# Side chain by side chain: a minibinder for PTS glucose transporter subunit IIA

The target is PTS glucose transporter subunit IIA from Bacillota, or possibly one domain of it: MGFFDKLRGNNNKTKINKLDPVKLEKNTVYAPVAGELISLADFPDETFSEGILGQGCGIRPSEELVKAPFDGEVVALLKSYHALGLRSNNGIELLIHVGVDTVTMEGRGFTPFVKIGDKIAMGQDLLRFSMSEIHAAGFDASVAVVVTNSDAFKTIEAKESSMVGFGEPILKLE

The starting design is a helical minibinder of 70 residues: SIKEKILRVLIKVLGFSEEEAEIFFDLFYDYLKYGKATEEAKELFEEFRETRIGKHVTKLQRELIEEDEQ

Structure prediction before any mutation:
């Protein structure tokens, strides 16, 4: 039952229920890593650019540290540490996926600082990744930032492409 | 195709091998369409469906089931 192990290791054990729509005047996702903001439609992997897992944006990272983009909780840490699922205190469910095909690195180049169930505060270190190891493996290091409960919001507006630092607003949900 | 989208999520995000993804796809399809699964698999599928990634995969699987019944 190899794939059952992947399911249990890749998915959080916290039940995720449908959330009520959040109010329009707050619900901002801030950049979890510094770099060049890109449209999710331009993300270099169709899994993300086609919006299969929701709306969001991409970041071509200039730094190797993912920090908490809001106050909330860790709801998933994928088995290879290449992706985190977060839930904000206001009900935003966010997937931060580092790199393209980086699940195949089996954790090499990734160091998590958190575990499933941990509470997080904005700016807290979550995950370190090595761009040199990602590139040596032959992969793009672009980070996908996806609102996985996008259907709970009327609109999700991404900031226009620019260089961003940690903590700059990048998605406005209404 | 819808199947290709499902397989991409299973493989590229969740880390399934191609073979594992095909097996999961078939078993989950049968579970959603006919209610057929071992008790262990049923528990796992229900836990999976409650995750955000699982909700997206479930939506796609149900869309494919509806397409096949056309």
């Amino acid at each position: 039952m190899g794939f059952f192990d992947k399911l249990r290791g890749n998915n959080n054990k916290t039940k995720i229920n449908k959330l009520d729509p959040v109010k329009l005047e707050k619900n901002t996702v801030y950049a979890p890593v510094a770099g060049e903001l890109i449209s999710l439609a331009d993300f270099p992997d169709e899994t993300f650019s086609e919006g299969i897992l929701g709306q969001g944006c991409g970041i071509r990272p200039s730094e190797e540290l993912v920090k908490a983009p809001f106050d909330g909780e860790v709801v998933a840490l994928l088995k290879s540490y290449h992706a985190l699922g977060l839930r904000s205190n206001n009900g935003i469910e966010l997937l931060i996926h580092v790199g393209v095909d980086t699940v195949t690195m089996e954790g090499r180049g990734f160091t998590p600082f958190v575990k499933i169930g941990d509470k997080i505060a904005m700016g807290q270190d979550l995950l370190r990744f090595s761009m040199s190891e990602i590139h040596a493996a032959g992969f793009d290091a672009s980070v996908a930032v996806v609102v996985t409960n996008s259907d709970a919001f009327k609109t999700i507006e991404a900031k226009e492409s620019s260089m961003v630092g940690f903590g700059e607003p990048i998605l406005k949900l209404e | 195709s819808i199947k290709e989208k499902i397989l991409r999520v299973l493989i590229k995000v969740l880390g399934f091998s191609e073979e594992e993804a095909e097996i999961f796809f078939d078993l989950f399809y049968d579970y959603l369409k006919y209610g057929k699964a071992t008790e262990e698999a049923k528990e796992l599928f229900e836990e999976f469906r409650e995750t955000r990634i699982g909700k997206h995969v479930t939506k796609l699987q149900r869309e494919l089931i509806e397409e096949d019944e056309q």

The site includes the target's N-terminal helix, where Phe3, Phe4 and Leu7 meet nonpolar binder side chains. The binder's first helix lies against target Phe48, Ile52 and Leu53 and pairs with nearby acidic residues, while its fourth reaches target Glu93 and Thr148.

All structures and binding effects here are predictions, not measurements, and may be mistaken. Each round is compared with the baseline, the best design so far. Residues belong to the binder unless marked as the target's.

## Round 1: Lys12 to His, Ala41 to Met

What happens with histidine at 12 and methionine at 41? Predicted affinity falls, and the pair is dropped. Lys12, in the first helix, forms salt bridges with target Asp45 and Asp101, whereas histidine only hydrogen-bonds to the latter. Met41, in the third helix, sits against target Phe4, which alanine hardly reaches. The lost charge pairing probably outweighs that added packing, though neither substitution is tested alone.

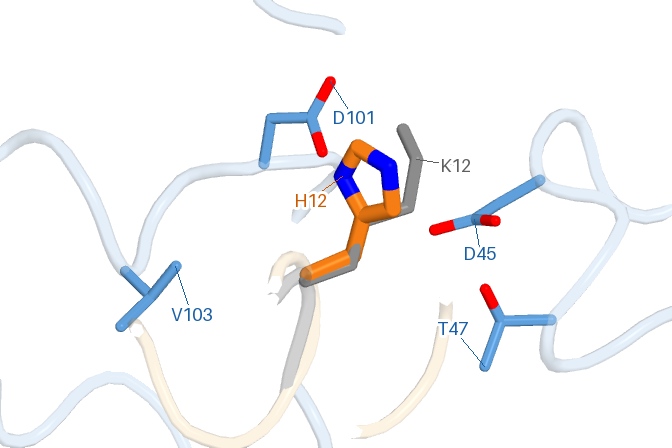
Lys12 to His near target Asp45 and Asp101, with the old side chain gray, the new one orange and target residues blue. Here and below, any dashes link polar atoms that lie close in one sampled model; the description keeps to bonds found in a majority of the models.

## Round 2: Ile23 to Phe, Glu43 to Tyr

Do two aromatic rings make a difference? The pair is predicted to be neutral, so the baseline stays. Phenylalanine in the second helix meets target Phe3 just as isoleucine does, and position 43 has no lasting contact either way. A salt bridge between Glu47 and target Arg8 also disappears.

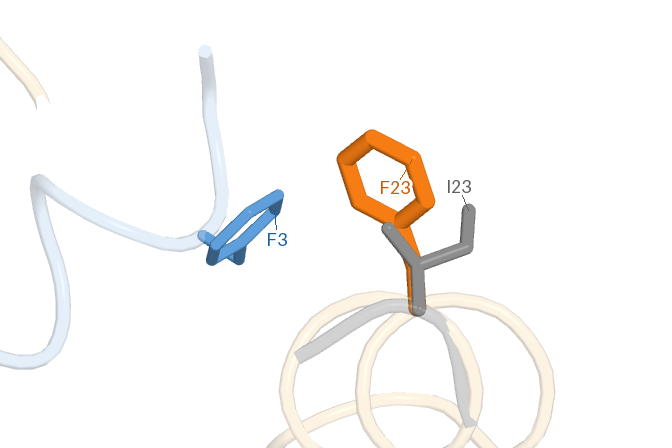
Ile23 to Phe beside target Phe3.

## Round 3: Glu20 to His, Glu43 to Asp

What about replacing these two glutamates? Predicted affinity holds about level, and neither substitution is kept. His20 gives up glutamate's packing against target Phe3 and its salt bridge with target Lys6, while Asp43 stays unengaged. Val13, Gly15 and Phe16 lose contacts too, so the contacts alone do not explain this tolerance.

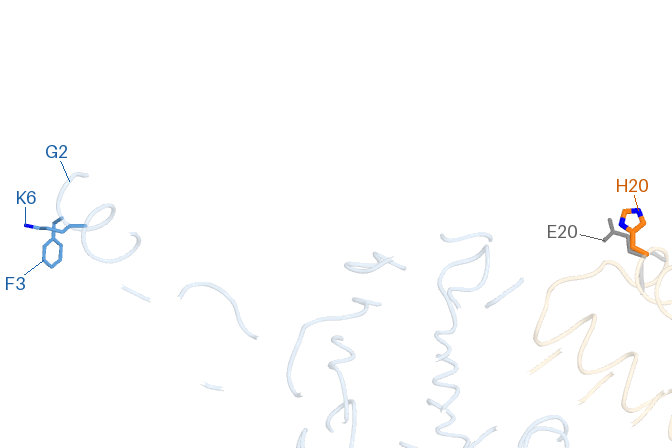
Glu20 to His near target Gly2, Phe3 and Lys6.

## Round 4: Arg8 to Ala

How does trimming the binder's Arg8 play out? It is predicted to be deleterious, so arginine stays. Its long, positive side chain reaches from the first helix to target Glu50, whereas alanine merely grazes target Thr47. Losing that salt bridge is the likely cost. The Glu47 bridge goes too, but round 2 tolerates that.

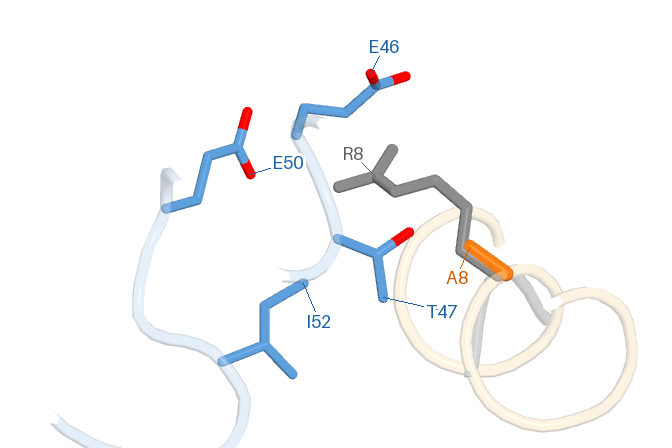
Binder Arg8 to Ala near target Thr47 and Glu50.

## Round 5: Gly15 to Ala

What does a methyl group do in the loop after the first helix? Predicted affinity falls, and glycine remains. Both residues hydrogen-bond to target Lys6 through the backbone, so the contacts offer no explanation. The loop may need a backbone shape that glycine adopts more easily.

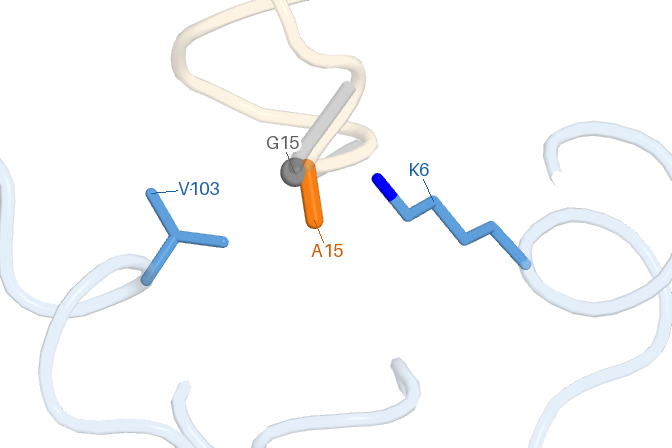
Gly15 to Ala near target Lys6 and Val103.

## Round 6: Glu47 to Asp

Does the length of this third-helix acid matter? Shortening it is predicted to be neutral, leaving the baseline unchanged. Aspartate loses glutamate's salt bridge with target Arg8 and finds no other steady partner, again suggesting that this bridge contributes little.

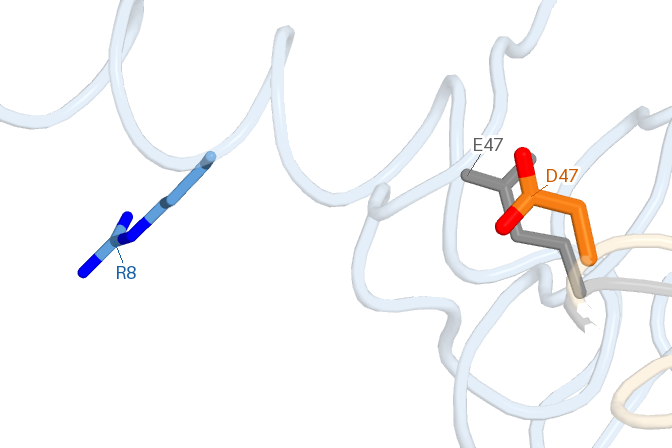
Glu47 to Asp beside target Arg8.

## Round 7: Phe16 to Met

What if a flexible chain replaces the loop's aromatic ring? Predicted affinity is about the same, and phenylalanine stays. The ring rests against target Phe3, Lys6 and Leu7, while methionine only brushes the first two. Why the thinner packing costs so little is unclear.

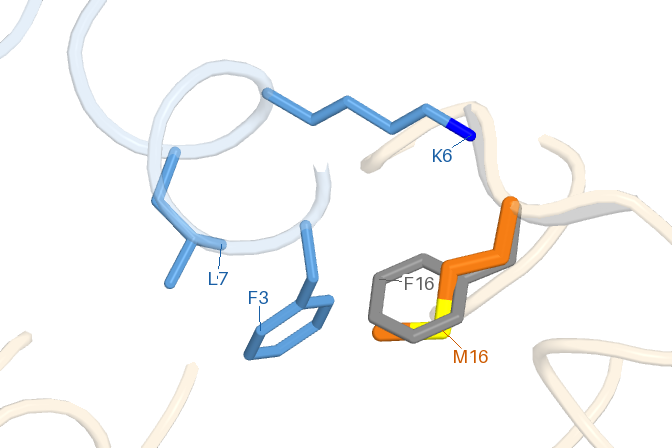
Phe16 to Met near target Phe3, Lys6 and Leu7.

## Round 8: Arg52 to Leu

How does leucine compare with arginine in the fourth helix? The substitution is predicted to be beneficial, and it enters the baseline. Arginine forms a salt bridge with target Glu93 and lies against target Thr148 and Asn149. Leucine instead packs against target Gly85, in a strand, and Thr148.

Meanwhile, Lys55 takes over the bridge to target Glu93, His56 gains packing against target Thr148, and Glu47 loses its bridge. A compact nonpolar residue probably suits this surface better, especially when a neighbor can supply the charge.

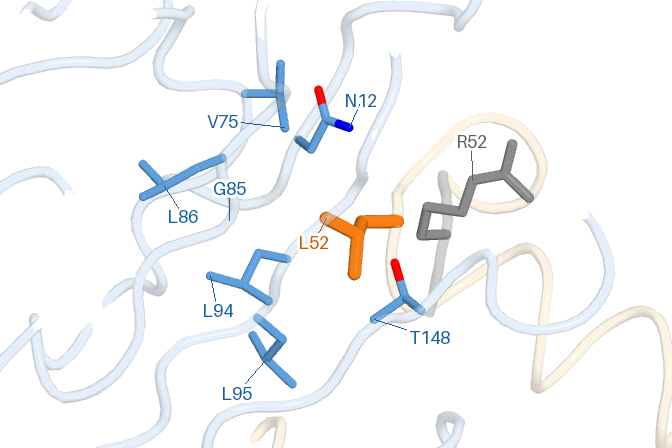
Arg52 to Leu near target Val75, Gly85, Leu95 and Thr148.

## Round 9: Val13 to Leu, His56 to Glu

What follows from a larger residue at 13 and an acid at 56? Predicted affinity falls sharply, and both are discarded. Leu13 keeps valine's contacts with target Phe48 and His82 and adds target Leu53. Glu56 still touches that leucine, but loses histidine's hydrogen bonds to the target backbone at Ile52 and Thr148, along with its packing against the latter.

Charged glutamate cannot donate a hydrogen bond to a backbone carbonyl, which makes it a plausible cause. Crowding by Leu13 cannot be excluded.

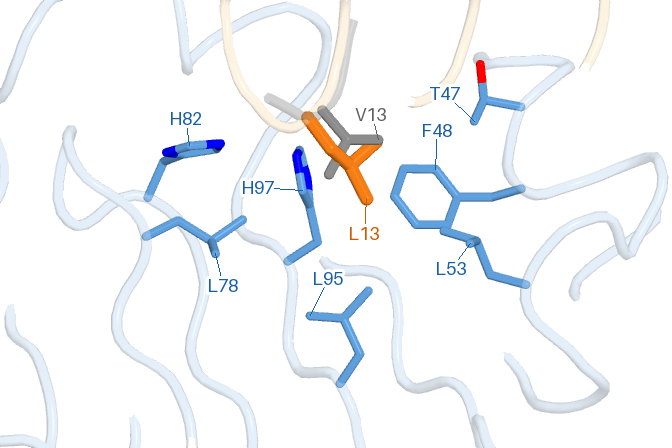
Val13 to Leu near target Phe48, Leu53 and His82.

## Round 10: Glu43 to Gln

Does removing this third-helix charge register? The change is predicted to be neutral and is not adopted. Neither side chain holds a target contact. Elsewhere, Glu40 picks up target Met1 and Phe45 picks up target Phe4, with no evident benefit.

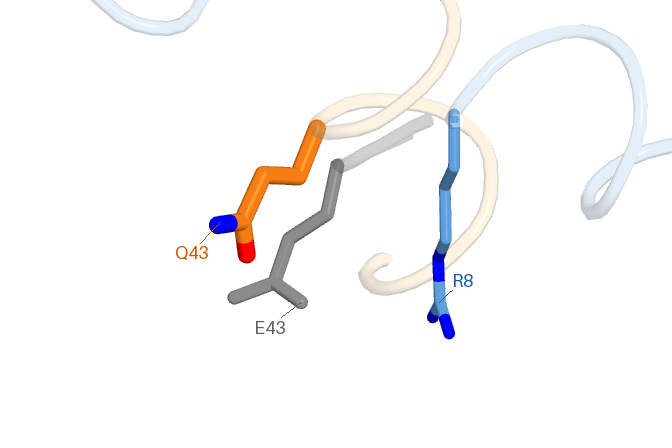
Glu43 to Gln, shown with target Arg8.

## Round 11: Glu20 to Leu, Leu52 to Trp

How does the design respond to leucine at 20 and tryptophan at 52? The pair is predicted to be strongly deleterious, so the baseline stands. Leu20 loses the salt bridge with target Lys6. Trp52 keeps leucine's partners and spreads onto target Val75, Ala76 and Glu93 through Leu95.

However, the binder shifts, separating Val13 from target Phe48 and breaking both the Lys55 bridge and the His56 hydrogen bond to target Ile52. Since round 3 tolerates losing Glu20, the likelier problem is a bulky ring displacing the rest of the interface.

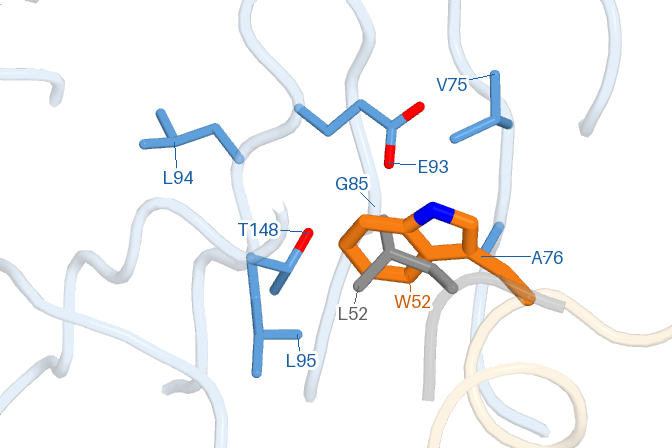
Leu52 to Trp near target Val75, Gly85, Glu93 and Thr148.

## Round 12: Ile23 to Glu, His56 to Gln

What comes of an acid at 23 and an amide at 56? Predicted affinity rises, and both join Leu52 in the baseline. Glu23 lies against target Phe3, as isoleucine does. Gln56 keeps the packing against target Leu53 and the hydrogen bond to the backbone of target Thr148, but drops histidine's other contacts.

Glutamine, like histidine and unlike glutamate, can donate a hydrogen bond, which may explain the contrast with round 9. The contacts do not explain the gain itself, and neither substitution can take sole credit.

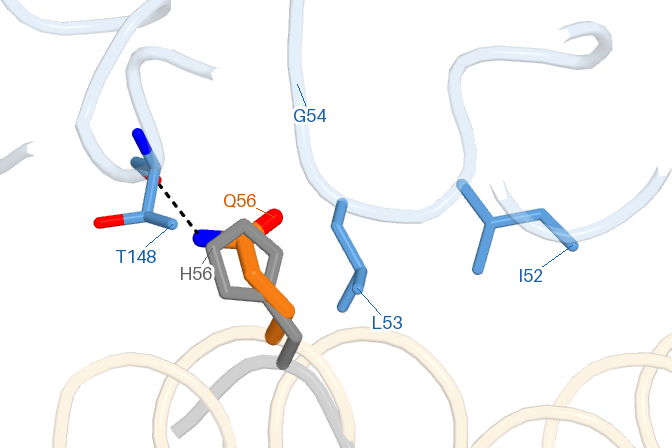
His56 to Gln near target Ile52, Leu53 and Thr148.

## Round 13: Glu50 to Lys

What does reversing a charge late in the third helix do? Predicted affinity barely moves, and glutamate stays. Neither residue steadily touches the target, which probably accounts for the indifference.

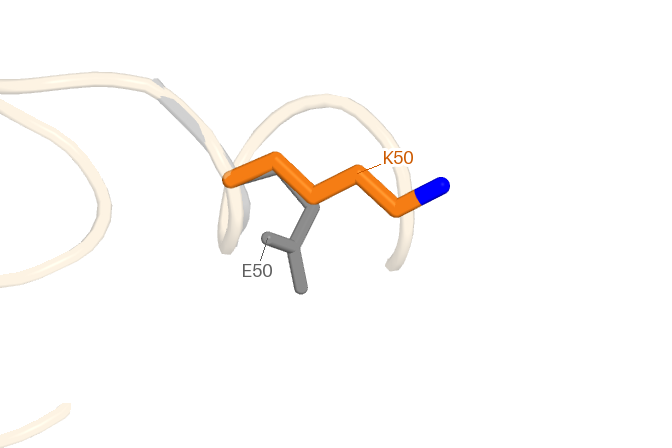
Glu50 to Lys, with no target residue close enough to draw.

## Round 14: Phe16 to Met, Leu52 to Arg

How do methionine at 16 and arginine at 52 fare together? Predicted affinity falls steeply, and the pair is set aside. This time methionine keeps all of phenylalanine's partners. Arg52 leaves target Gly85 and regains target Asn149 and the bridge to target Glu93, which Lys55 loses. Rounds 7 and 8 point to arginine as the main cause, although the substitutions could interact.

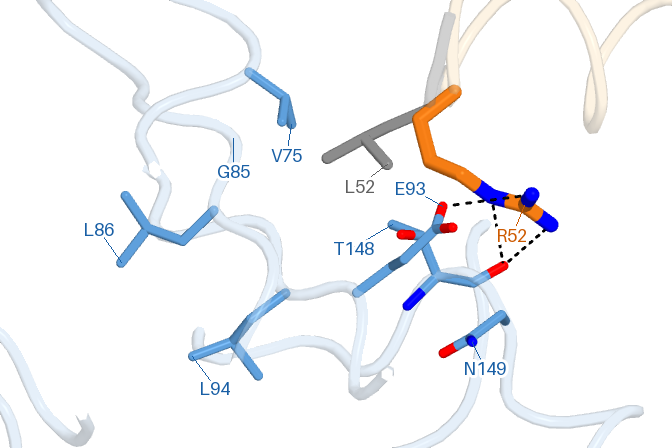
Leu52 to Arg near target Gly85, Glu93, Thr148 and Asn149.

## Round 15: Glu19 to Lys

Does a charge reversal in the second helix have an effect? It is predicted to be neutral and is not carried forward. Position 19 has no stable target contact before or after, and a new contact between binder Arg8 and target Thr47 brings no clear gain.

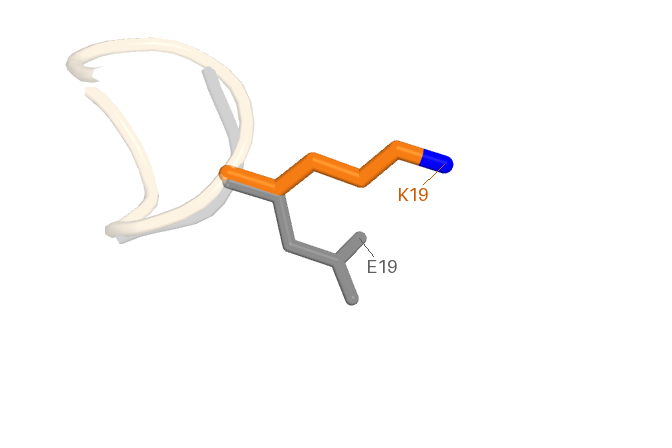
Glu19 to Lys, with no target residue near enough to show.

## What this target wants from a binder

The best design carries Ile23 to Glu, Arg52 to Leu and His56 to Gln: SIKEKILRVLIKVLGFSEEEAEEFFDLFYDYLKYGKATEEAKELFEEFRETLIGKQVTKLQRELIEEDEQ

Its predicted binding is far better than the starting design's, and its interface is modelled with confidence.

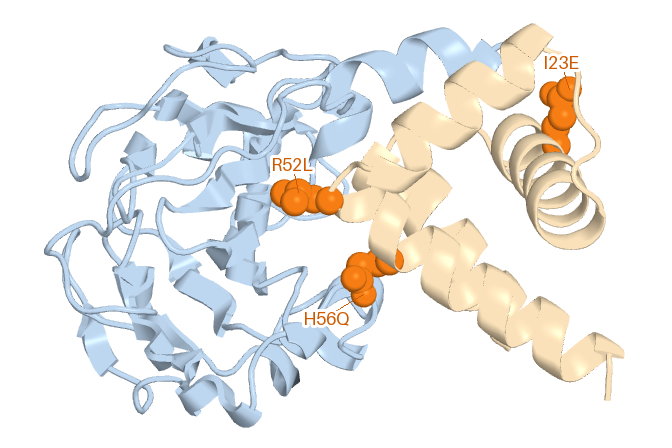
The final complex, with the target pale blue, the binder pale orange and side chains that differ from the start as orange spheres.

In the first helix, the predictions favor long, positive side chains facing the target's acids: Arg8 and probably Lys12. Val9 and Val13 supply nonpolar packing alongside them, and glycine is preferred over alanine at 15. Phe16, Phe24, Leu27, Leu44, Phe45 and Phe48 cover the target's N-terminal helix, though only Phe16 is varied here.

In the fourth helix, they favor a medium-sized nonpolar residue at 52, with Lys55 pairing with target Glu93. Position 56 appears to want a hydrogen-bond donor for the target backbone, with glutamine doing best in the company of Glu23.

The predictions argue against arginine at 52 and, less certainly, tryptophan there or an acid at 56. The substitutions tried at 19, 43, 47 and 50 offer little. Extra contacts at one position are a poor guide when they come at the expense of the surrounding fit.